Notebook: swaps on a 64-residue minibinder against a bacterial kinase

The landmark of this site is a tryptophan on a loop of the target, with an arginine-bearing helix nearby. The target is 4-diphosphocytidyl-2-C-methyl-D-erythritol kinase from Corynebacterium glutamicum, an enzyme of bacterial isoprenoid synthesis. Structures and binding outcomes alike were computed from predicted interfaces; nothing here has been measured.

Target sequence: MKITAKAWAKTNLHLGVGPAHDDGFHELMTVFQTIDLFDTVTLTTLDEELVEEGSVVKQLSVTGARGVPEDASNLAWRAVDALVKRRAEKTPLSAVSLHISKGIPVAGGMAGGSADAAATLRAVDAWIGPFGEDTLLEVAAELGSDVPFCLLGGTMRGTGRGEQLVDMLTRGKLHWVVAAMAHGLSTPEVFKKHDELNPESHMDISDLSAALLTGNTAEVGQWLHNDLTSAALSLRPELRSVLQEGIRSGAHAGIVSGSGPTTVFLCESEHKAQDVKEALIDAGQVYAAYTATGPAASTADQRGAHILTVS

Starting binder sequence: MSRPFTAQQKLEADDILVEYEERTGTDDKDELFDELLIDLRVQYGPGFSKSSIRSLLDRYMAAR

This is the structural model for those sequences.
Amino acid sequence: MKITAKAWAKTNLHLGVGPAHDDGFHELMTVFQTIDLFDTVTLTTLDEELVEEGSVVKQLSVTGARGVPEDASNLAWRAVDALVKRRAEKTPLSAVSLHISKGIPVAGGMAGGSADAAATLRAVDAWIGPFGEDTLLEVAAELGSDVPFCLLGGTMRGTGRGEQLVDMLTRGKLHWVVAAMAHGLSTPEVFKKHDELNPESHMDISDLSAALLTGNTAEVGQWLHNDLTSAALSLRPELRSVLQEGIRSGAHAGIVSGSGPTTVFLCESEHKAQDVKEALIDAGQVYAAYTATGPAASTADQRGAHILTVS
Amino acid sequence: MSRPFTAQQKLEADDILVEYEERTGTDDKDELFDELLIDLRVQYGPGFSKSSIRSLLDRYMAAR
Repeated sequence: MKITAKAWAKTNLHLGVGPAHDDGFHELMTVFQTIDLFDTVTLTTLDEELVEEGSVVKQLSVTGARGVPEDASNLAWRAVDALVKRRAEKTPLSAVSLHISKGIPVAGGMAGGSADAAATLRAVDAWIGPFGEDTLLEVAAELGSDVPFCLLGGTMRGTGRGEQLVDMLTRGKLHWVVAAMAHGLSTPEVFKKHDELNPESHMDISDLSAALLTGNTAEVGQWLHNDLTSAALSLRPELRSVLQEGIRSGAHAGIVSGSGPTTVFLCESEHKAQDVKEALIDAGQVYAAYTATGPAASTADQRGAHILTVS
Repeated sequence: MSRPFTAQQKLEADDILVEYEERTGTDDKDELFDELLIDLRVQYGPGFSKSSIRSLLDRYMAAR
């Protein structure tokens, strides 16, 4: 059996960082939206090999990116193991191989690993499910705070660590440039710098929500925000010049994506996004740039991570 | 709709522009606009339109 699933990249249209708790965890207020950059995960059964104990994953391979773990530390591998543990019947299963085709930039802020985990949960559900959506979401939250959104897609408000999700109504499409840097930022280091800088916390998303309902892209751009921006700029000062170039080239707004260093630029149209992309490339300050559109899906069944093929 | 500026925010906008001009030597109005937009959003959060930022810059330029 061979099952291919797809998951979209995410953006944070808003990332508010609340106070740290005693365990070092921050309360978050975020607005997630999918964009049409994606990874695929292919699960292939090795039907001649039954596994009675331990992981059913025999191998994991990755194309389209460097530096992605091909072992049990990868969230896609962990997604298989976690969901297999939830099955009602404990009969031996076929061993499986995983292949990940990366289209989501690896170097930060677009949740590529969480997308892979979400796609893998859908593939395992098609293989040995159904587990039910509640079980998939529970396992997703255990794997990572962004994994539940990657399963569901669309546009959603996230609270807690980002896993407590509520649908948001939106109108129209948003056109983006995604600007990738050669080297990533450590998320723990970004949060540590954030705590040192202690910027004002922005937890209210009501104006962004209203802007999204109008479909006015300039208004949406006005309300984009990331509380981690000062930390990211302190750790990677060159990002300020990248933000300036995107804005000067005609974007409505530019922000750091998640913990960075990826930046994203909201544009009024696909044509303007192409112009901004070319300007960022020509300035020579970014490793790569892509245009993308959000929300990613054209149909409800493709909104989040979904099955492409079963053979 | 644009978030209005407080009197304190208008004074701090002037300080941002003075500091940036002193540090860089620029008199490029587009560069000053981009710096002001980034810094005000970093310091005070979202909600300031490009046109309201442009108005602060125009006032600064007229007064110096």

The tryptophan is the target's W223, and the arginine is its R240. In the starting model, the binder's loop residues M1, P46 and G47 lay along the target's 222–225 loop, while its second helix ran beside R240, Q244 and I247. That design was the first template. Each candidate below was compared with the template of the moment, which changed only when a candidate was predicted to beat it.

1. The first candidate carried P46→F + G47→A + K50→E + R54→E. On the binder, P46 had packed against the target's W223 and H225, and G47 had paired backbone to backbone with Q222. The K50 side chain had hydrogen-bonded to the backbone of A251 and lain against H252; R54 had no steady contact. After the four swaps, the binder was predicted to show a large loss in affinity relative to the template, which stayed. The new complex was not modelled confidently enough to read contacts. Putting acids in place of two basic residues may have contributed, but the swaps cannot be separated.

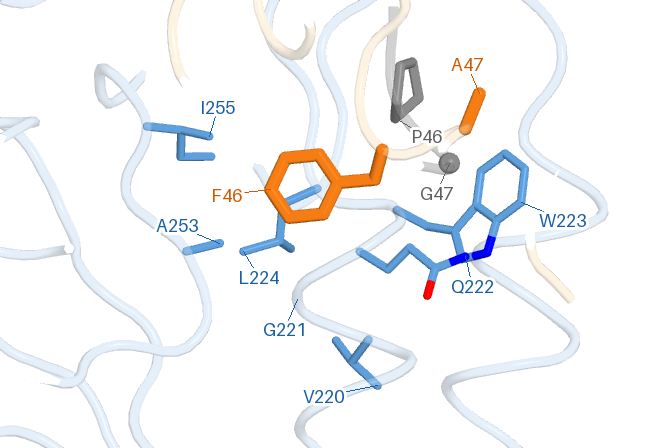
Close-up of P46→F and G47→A, old side chains gray and new ones orange, laid onto the earlier design's pose beside target residues in blue, including Q222, W223 and L224. Only one of the repeated predictions is pictured each time, with dashes for its possible hydrogen bonds; the text counts only contacts that most of the models share.

2. Next came E31→D + R54→D. Neither E31, on the binder's second helix, nor R54, on its third, had held a steady contact. The E31→D + R54→D variant probably bound less strongly, by a plain margin in the prediction, and the template was kept. D31 now formed a salt bridge with the target's R248, while D54 touched nothing steadily. A gained salt bridge does not explain a loss, so the cause stayed open.

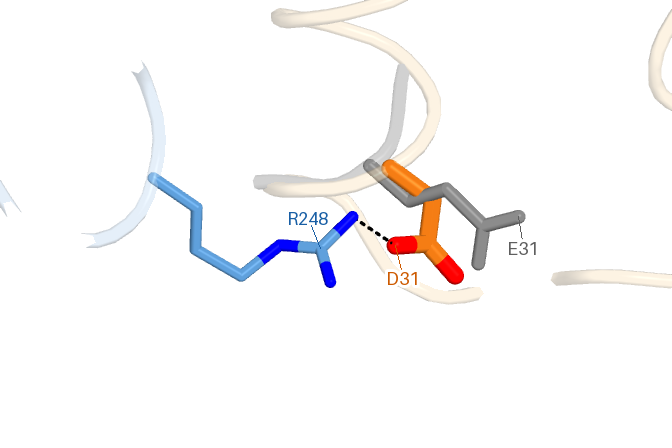
Close-up of E31→D beside the target's R248.

3. This candidate paired Y20→I + K50→V. Y20, on the first helix, had only grazed the target's Q244; K50 had its bond to the A251 backbone and its packing on H252. Under Y20→I + K50→V, the interface was predicted to become far stronger, and the pair entered the template. Neither new side chain made a steady contact. The changes appeared elsewhere: S2 hydrogen-bonded to Q222, R3 packed on W223, and R23 came near the like-charged R240, while M1 lost its backbone bond to Q222 and I38 its packing on I247. The new loop contacts may account for part of the gain, though not for which swap brought it.

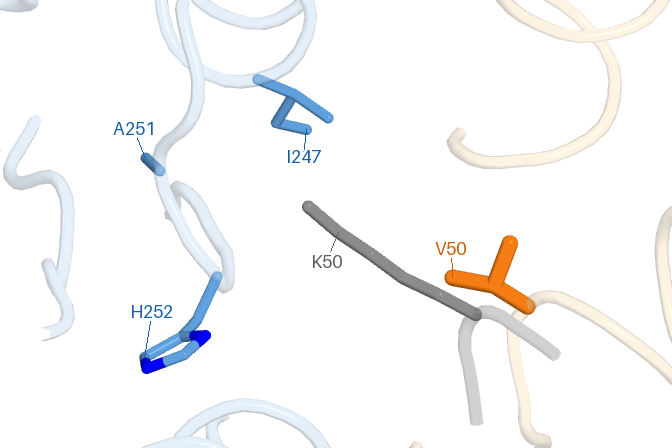
Close-up of K50→V near the target's I247, A251 and H252.

4. The swaps were S2→E + E35→N + R41→F + Y44→L. In the template, S2 hydrogen-bonded to Q222, E35 held a salt bridge with R240 and a hydrogen bond to Q244, the R41 side chain bonded to the L224 backbone, and Y44 lightly touched H202. Binding-wise, the four-swap variant was computed to be badly impaired, and it was set aside. F41 did pack on H225, T229 and I255, but E2 and N35 kept only slight contacts, and L44 was no closer to H202 than Y44 had been. Asparagine carries no charge to pair with R240, a likely part of the loss.

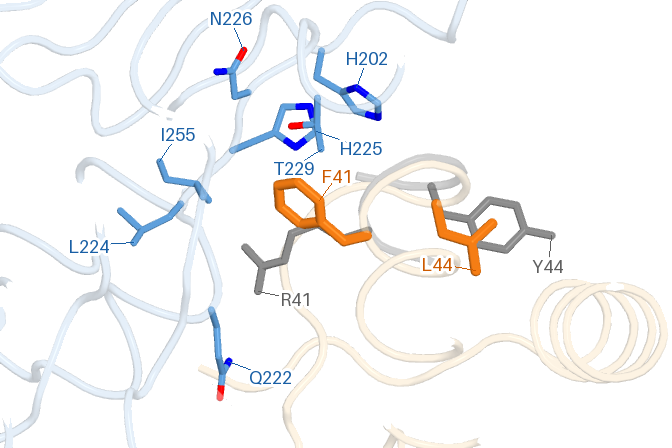
Close-up of R41→F and Y44→L among target residues including H202, H225, T229 and I255.

5. A single swap, D39→E, lengthened an acid by one carbon. D39, on the second helix, had a salt bridge with R240. With D39→E installed, the design was expected to prove a far inferior binder, and the template stood. E39 still made the salt bridge. Nearby, the R41 side chain gained a bond to the G221 backbone and V42 lost its packing on T229. Since the charge was unchanged, the extra length is the likelier culprit, perhaps by shifting the helix slightly.

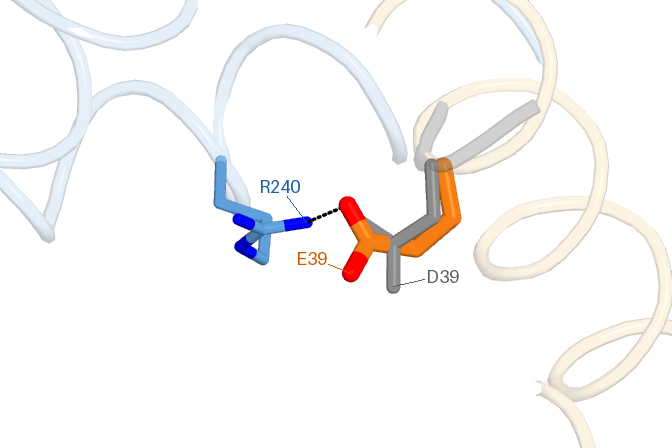
Close-up of D39→E beside the target's R240.

6. Four swaps came together: P4→E + E31→D + V42→I + Y44→M. P4 and E31 had no steady contact, V42 packed on T229, and Y44 lightly touched H202. With these in place, the target was predicted to be engaged better than by the template, and all four were carried forward. I42 packed on both T229 and S230, D31 came just within reach of R248, M44 matched the old light touch on H202, and E4 stayed free. The R41 side chain gained a bond to the Q222 backbone, while L37 lost its packing on I247. Isoleucine's larger greasy surface may have helped, but no single swap can be credited.

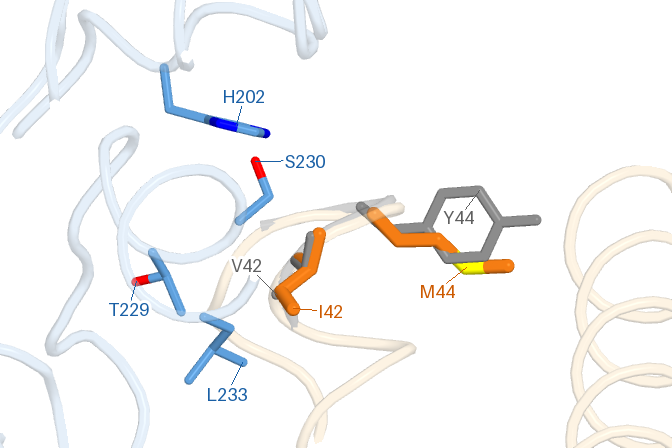
Close-up of V42→I and Y44→M near the target's H202, T229, S230 and L233.

7. Here L37→G was tried alone. L37, in the middle of the second helix, made only a light contact with the target's I247. After L37→G, the binder was predicted to show a large loss in affinity relative to the template, which was retained. The model gave no dependable placement for G37. Glycine has no side chain to offer I247 and also loosens helices, so the damage may have reached beyond one contact.

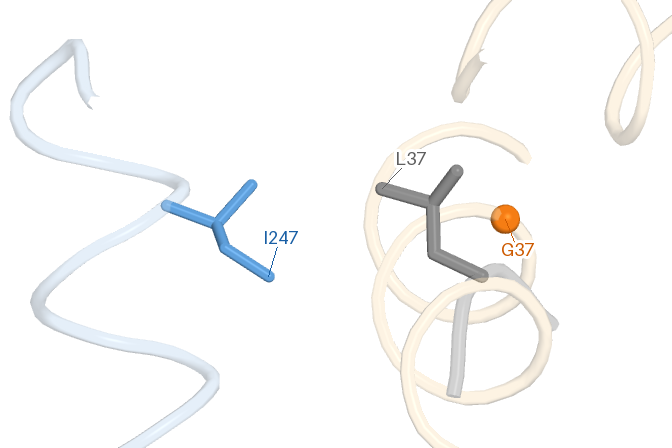
Close-up of L37→G beside the target's I247.

8. The swap was D34→A. D34, on the second helix, packed on Q244 and R248 and formed a salt bridge with R248. The D34→A variant probably bound more strongly, a plain gain in the prediction, and it became the template. A34 packed on Q244, I247 and R248. Around it, F33 now packed on I247, R23 on R240 and E35 on Q244, though E35 lost its hydrogen bond to Q244 and I38 its packing on R240. A small nonpolar side chain seems to suit the ground beside I247 better than a charged one, even at the price of a salt bridge.

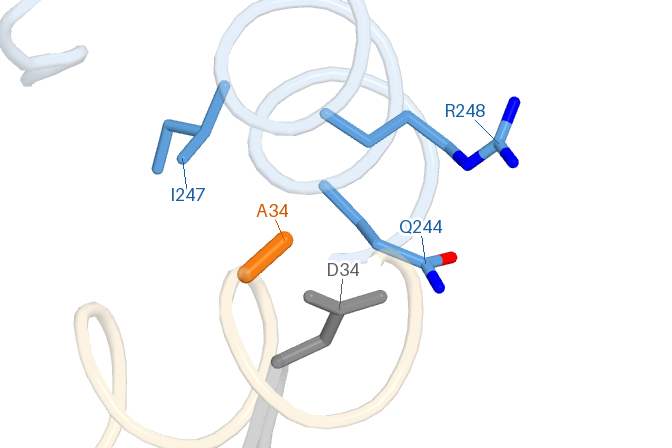
Close-up of D34→A beside the target's Q244, I247 and R248.

9. This candidate joined R3→E + G47→D. R3 had packed on W223, and G47 had paired backbone to backbone with Q222. Under R3→E + G47→D, the interface was predicted to become far weaker, and the template was unchanged. E3 found no steady contact and D47 only brushed W223. M1 exchanged its backbone bond to W223 for one to D207, P46 packed on H202, S2 lost Q222, and R23 lost its packing on R240. Losing arginine's long side chain against the tryptophan, and glycine's backbone pairing, could each have hurt.

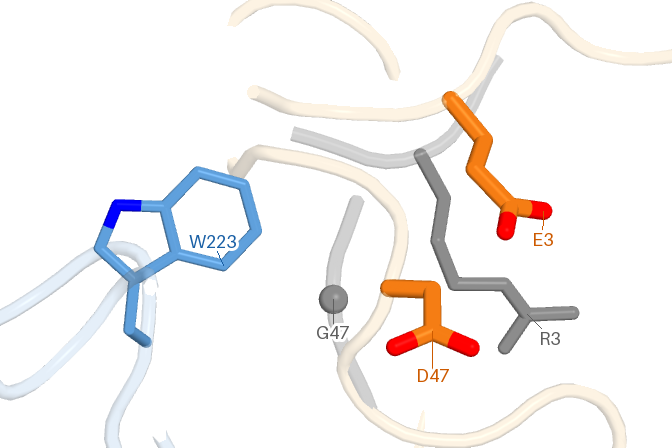
Close-up of R3→E and G47→D near the target's W223, with the old binder laid onto the new pose.

10. The pair was D30→H + S49→N. D30, on the second helix, had a slight contact with R248, and S49, in the loop before the third helix, a slight one with Q222. Binding-wise, the D30→H + S49→N variant was predicted to be severely impaired, and it went no further. Neither new residue could be placed reliably. Such light original contacts do not explain so large a drop.

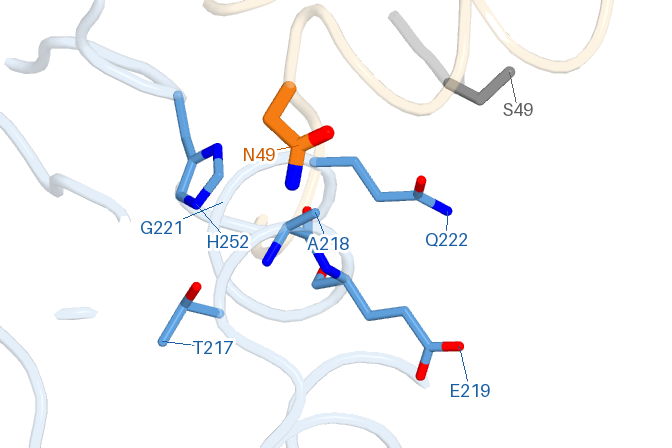
Close-up of S49→N laid onto the earlier design's pose, near target residues including E219, Q222 and H252.

11. Four second-helix and neighbouring positions changed: D28→N + D30→S + F33→Y + E35→P. D28 and D30 had lightly touched R248, F33 packed on I247, and E35 had its salt bridge with R240 and packing on Q244. With the four installed, the design was expected to prove a much inferior binder, and the template held. Y33 still packed on I247 and P35 on Q244, but the salt bridge was gone, N28 and S30 had no steady contact, and M1, S2 and R23 lost theirs with W223, Q222 and R240. Proline tends to disrupt helices and cannot pair with R240, so it is a suspect, though not an isolated one.

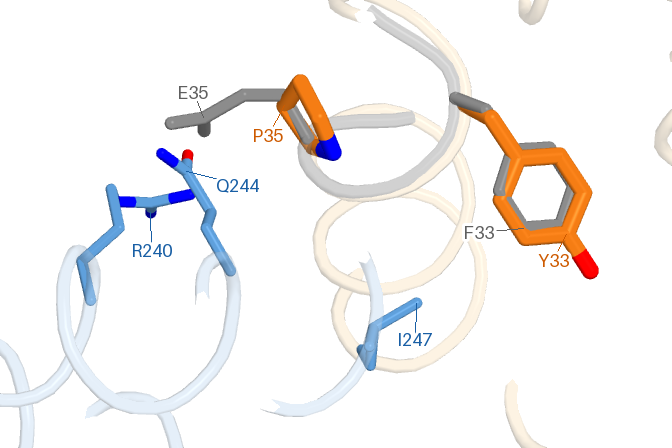
Close-up of F33→Y and E35→P near the target's R240, Q244 and I247.

12. F33→K was tested by itself. F33 had packed on I247. With F33→K in place, the target was predicted to be engaged worse than by the template, a plain loss, and F33 was kept. K33 made no steady contact. A charged, flexible chain is probably a poor substitute for an aromatic ring against isoleucine.

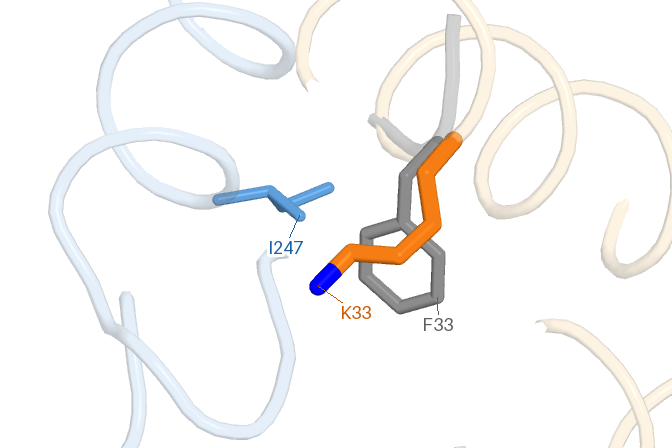
Close-up of F33→K beside the target's I247.

13. This one combined R23→Y + F33→N. R23, on the first helix, lay against R240 despite the like charge; F33 packed on I247. After R23→Y + F33→N, the binder was predicted to show a large loss in affinity relative to the template, which remained in use. Neither Y23 nor N33 made a steady contact. I38 packed on R240, P46 on H202, and F48 paired backbone to backbone with Q222, but M1 and S2 lost W223 and Q222. Removing the ring that faced I247 is one plausible cause; easing the charge clash brought no visible benefit.

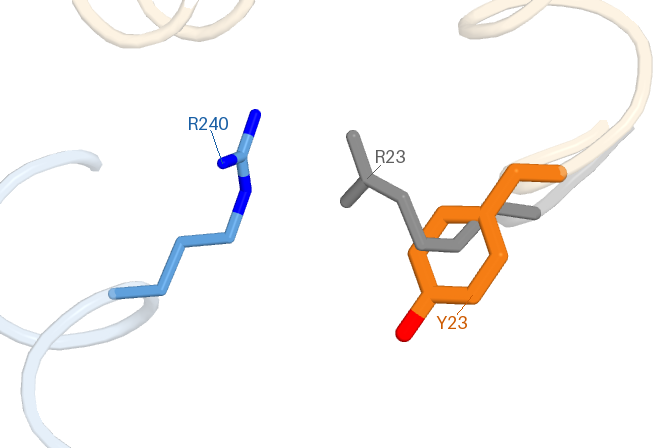
Close-up of R23→Y beside the target's R240.

14. The swaps were M1→F + D30→Q. The backbone of M1 bonded to W223, and D30 lightly touched R248. The M1→F + D30→Q variant probably bound about as strongly, so the template was not replaced. F1 packed on D207, and its backbone bonded to E219, Q222 and W223; the Q30 side chain bonded to the R248 backbone. More contacts did not bring a predicted gain, and the model does not show why.

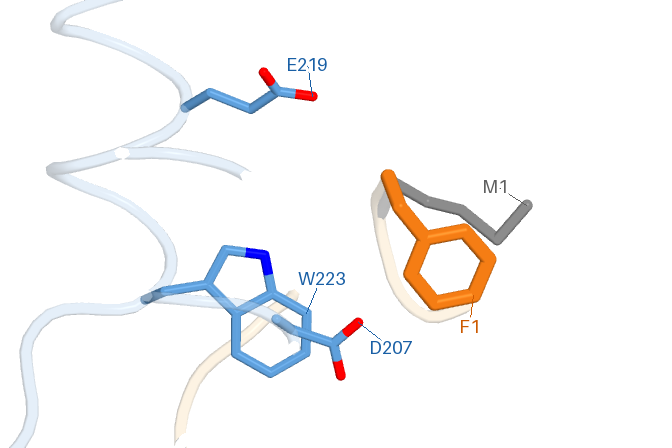
Close-up of M1→F near the target's D207, E219 and W223.

15. Here D39→E returned with a partner, R41→P. D39 had its salt bridge with R240, and the R41 side chain its bond to the L224 backbone. Under D39→E + R41→P, the interface was predicted to become weaker, by a plain margin, and neither swap was adopted. E39 again kept the salt bridge, P41 only skimmed H225, and F33 lost its packing on I247. Proline cannot replace arginine's side-chain bond, which may explain part of the loss.

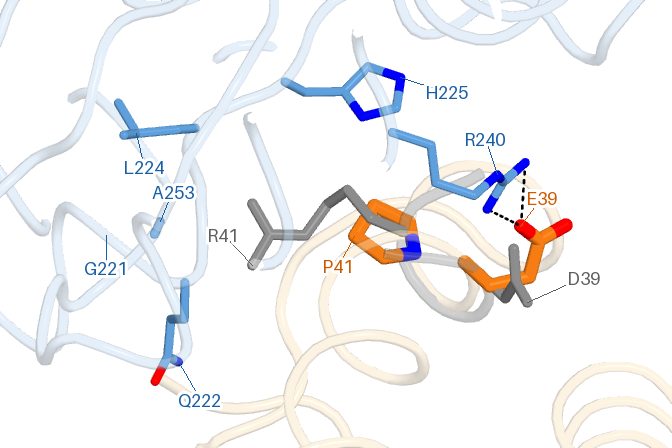
Close-up of D39→E and R41→P near target residues including L224, H225 and R240.

16. The pair was F33→I + F48→L. F33 packed on I247, and F48, in the loop, lightly touched Q222. Binding-wise, the F33→I + F48→L variant was computed to be heavily impaired, and the template stayed. I33 lost steady contact, while L48 touched Q222 as lightly as before. E35 packed on R240 and P46 on H202, but M1, S2 and R3 lost their loop contacts. Isoleucine is greasy too, so the missing ring may matter at position 33.

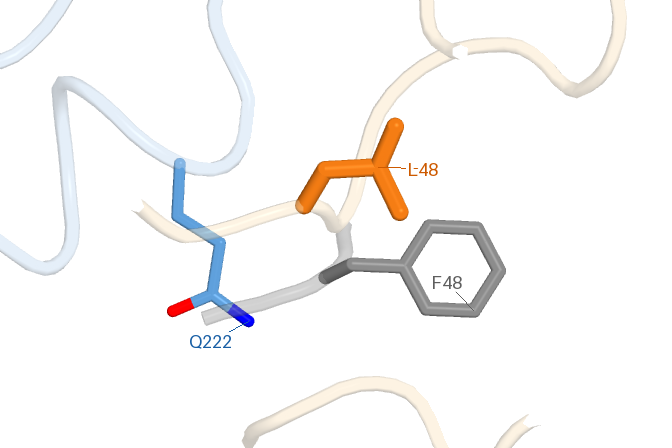
Close-up of F48→L beside the target's Q222.

The best design overall was candidate 8, carrying Y20→I, K50→V, P4→E, E31→D, V42→I, Y44→M and D34→A. It was predicted to bind far better than the start, through a confidently modelled interface.

Final binder sequence: MSREFTAQQKLEADDILVEIEERTGTDDKDDLFAELLIDLRIQMGPGFSVSSIRSLLDRYMAAR

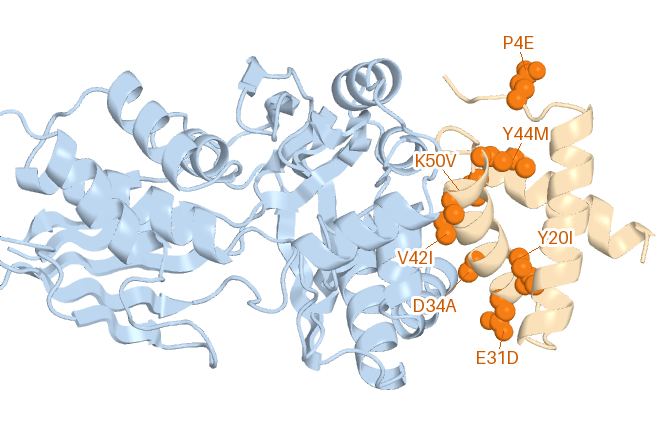
The whole final complex, target pale blue and binder pale orange, with the side chains that differ from the start as orange spheres.

What this target wants, as far as the predictions favor anything, is a second helix with two faces. Toward R240 it should present acids: D39 and E35. At 39 the length seems to matter as well as the charge, since glutamate kept the salt bridge yet fared worse both alone and with a partner. Toward I247 it should be nonpolar: an aromatic ring at 33, leucine at 37, isoleucine at 38 and a small alanine at 34. Lysine at 33 and glycine at 37 each lost ground alone. Tyrosine at 33 kept the contact, but was tried only in a failing group. Isoleucine at 42, facing T229, came in with a winning group.

The loops should keep hold of Q222 and W223, with M1, S2, R3, P46 and G47 as in the final design. Swaps at 3 and 47 went badly, though always in company. Valine at 50 belonged to a winning pair although it touched nothing steadily. The predictions advise against proline within the second helix, with the doubt that it never stood alone, and against counting contacts as proof: a new salt bridge at 31 accompanied a loss, and giving one up at 34 accompanied a gain.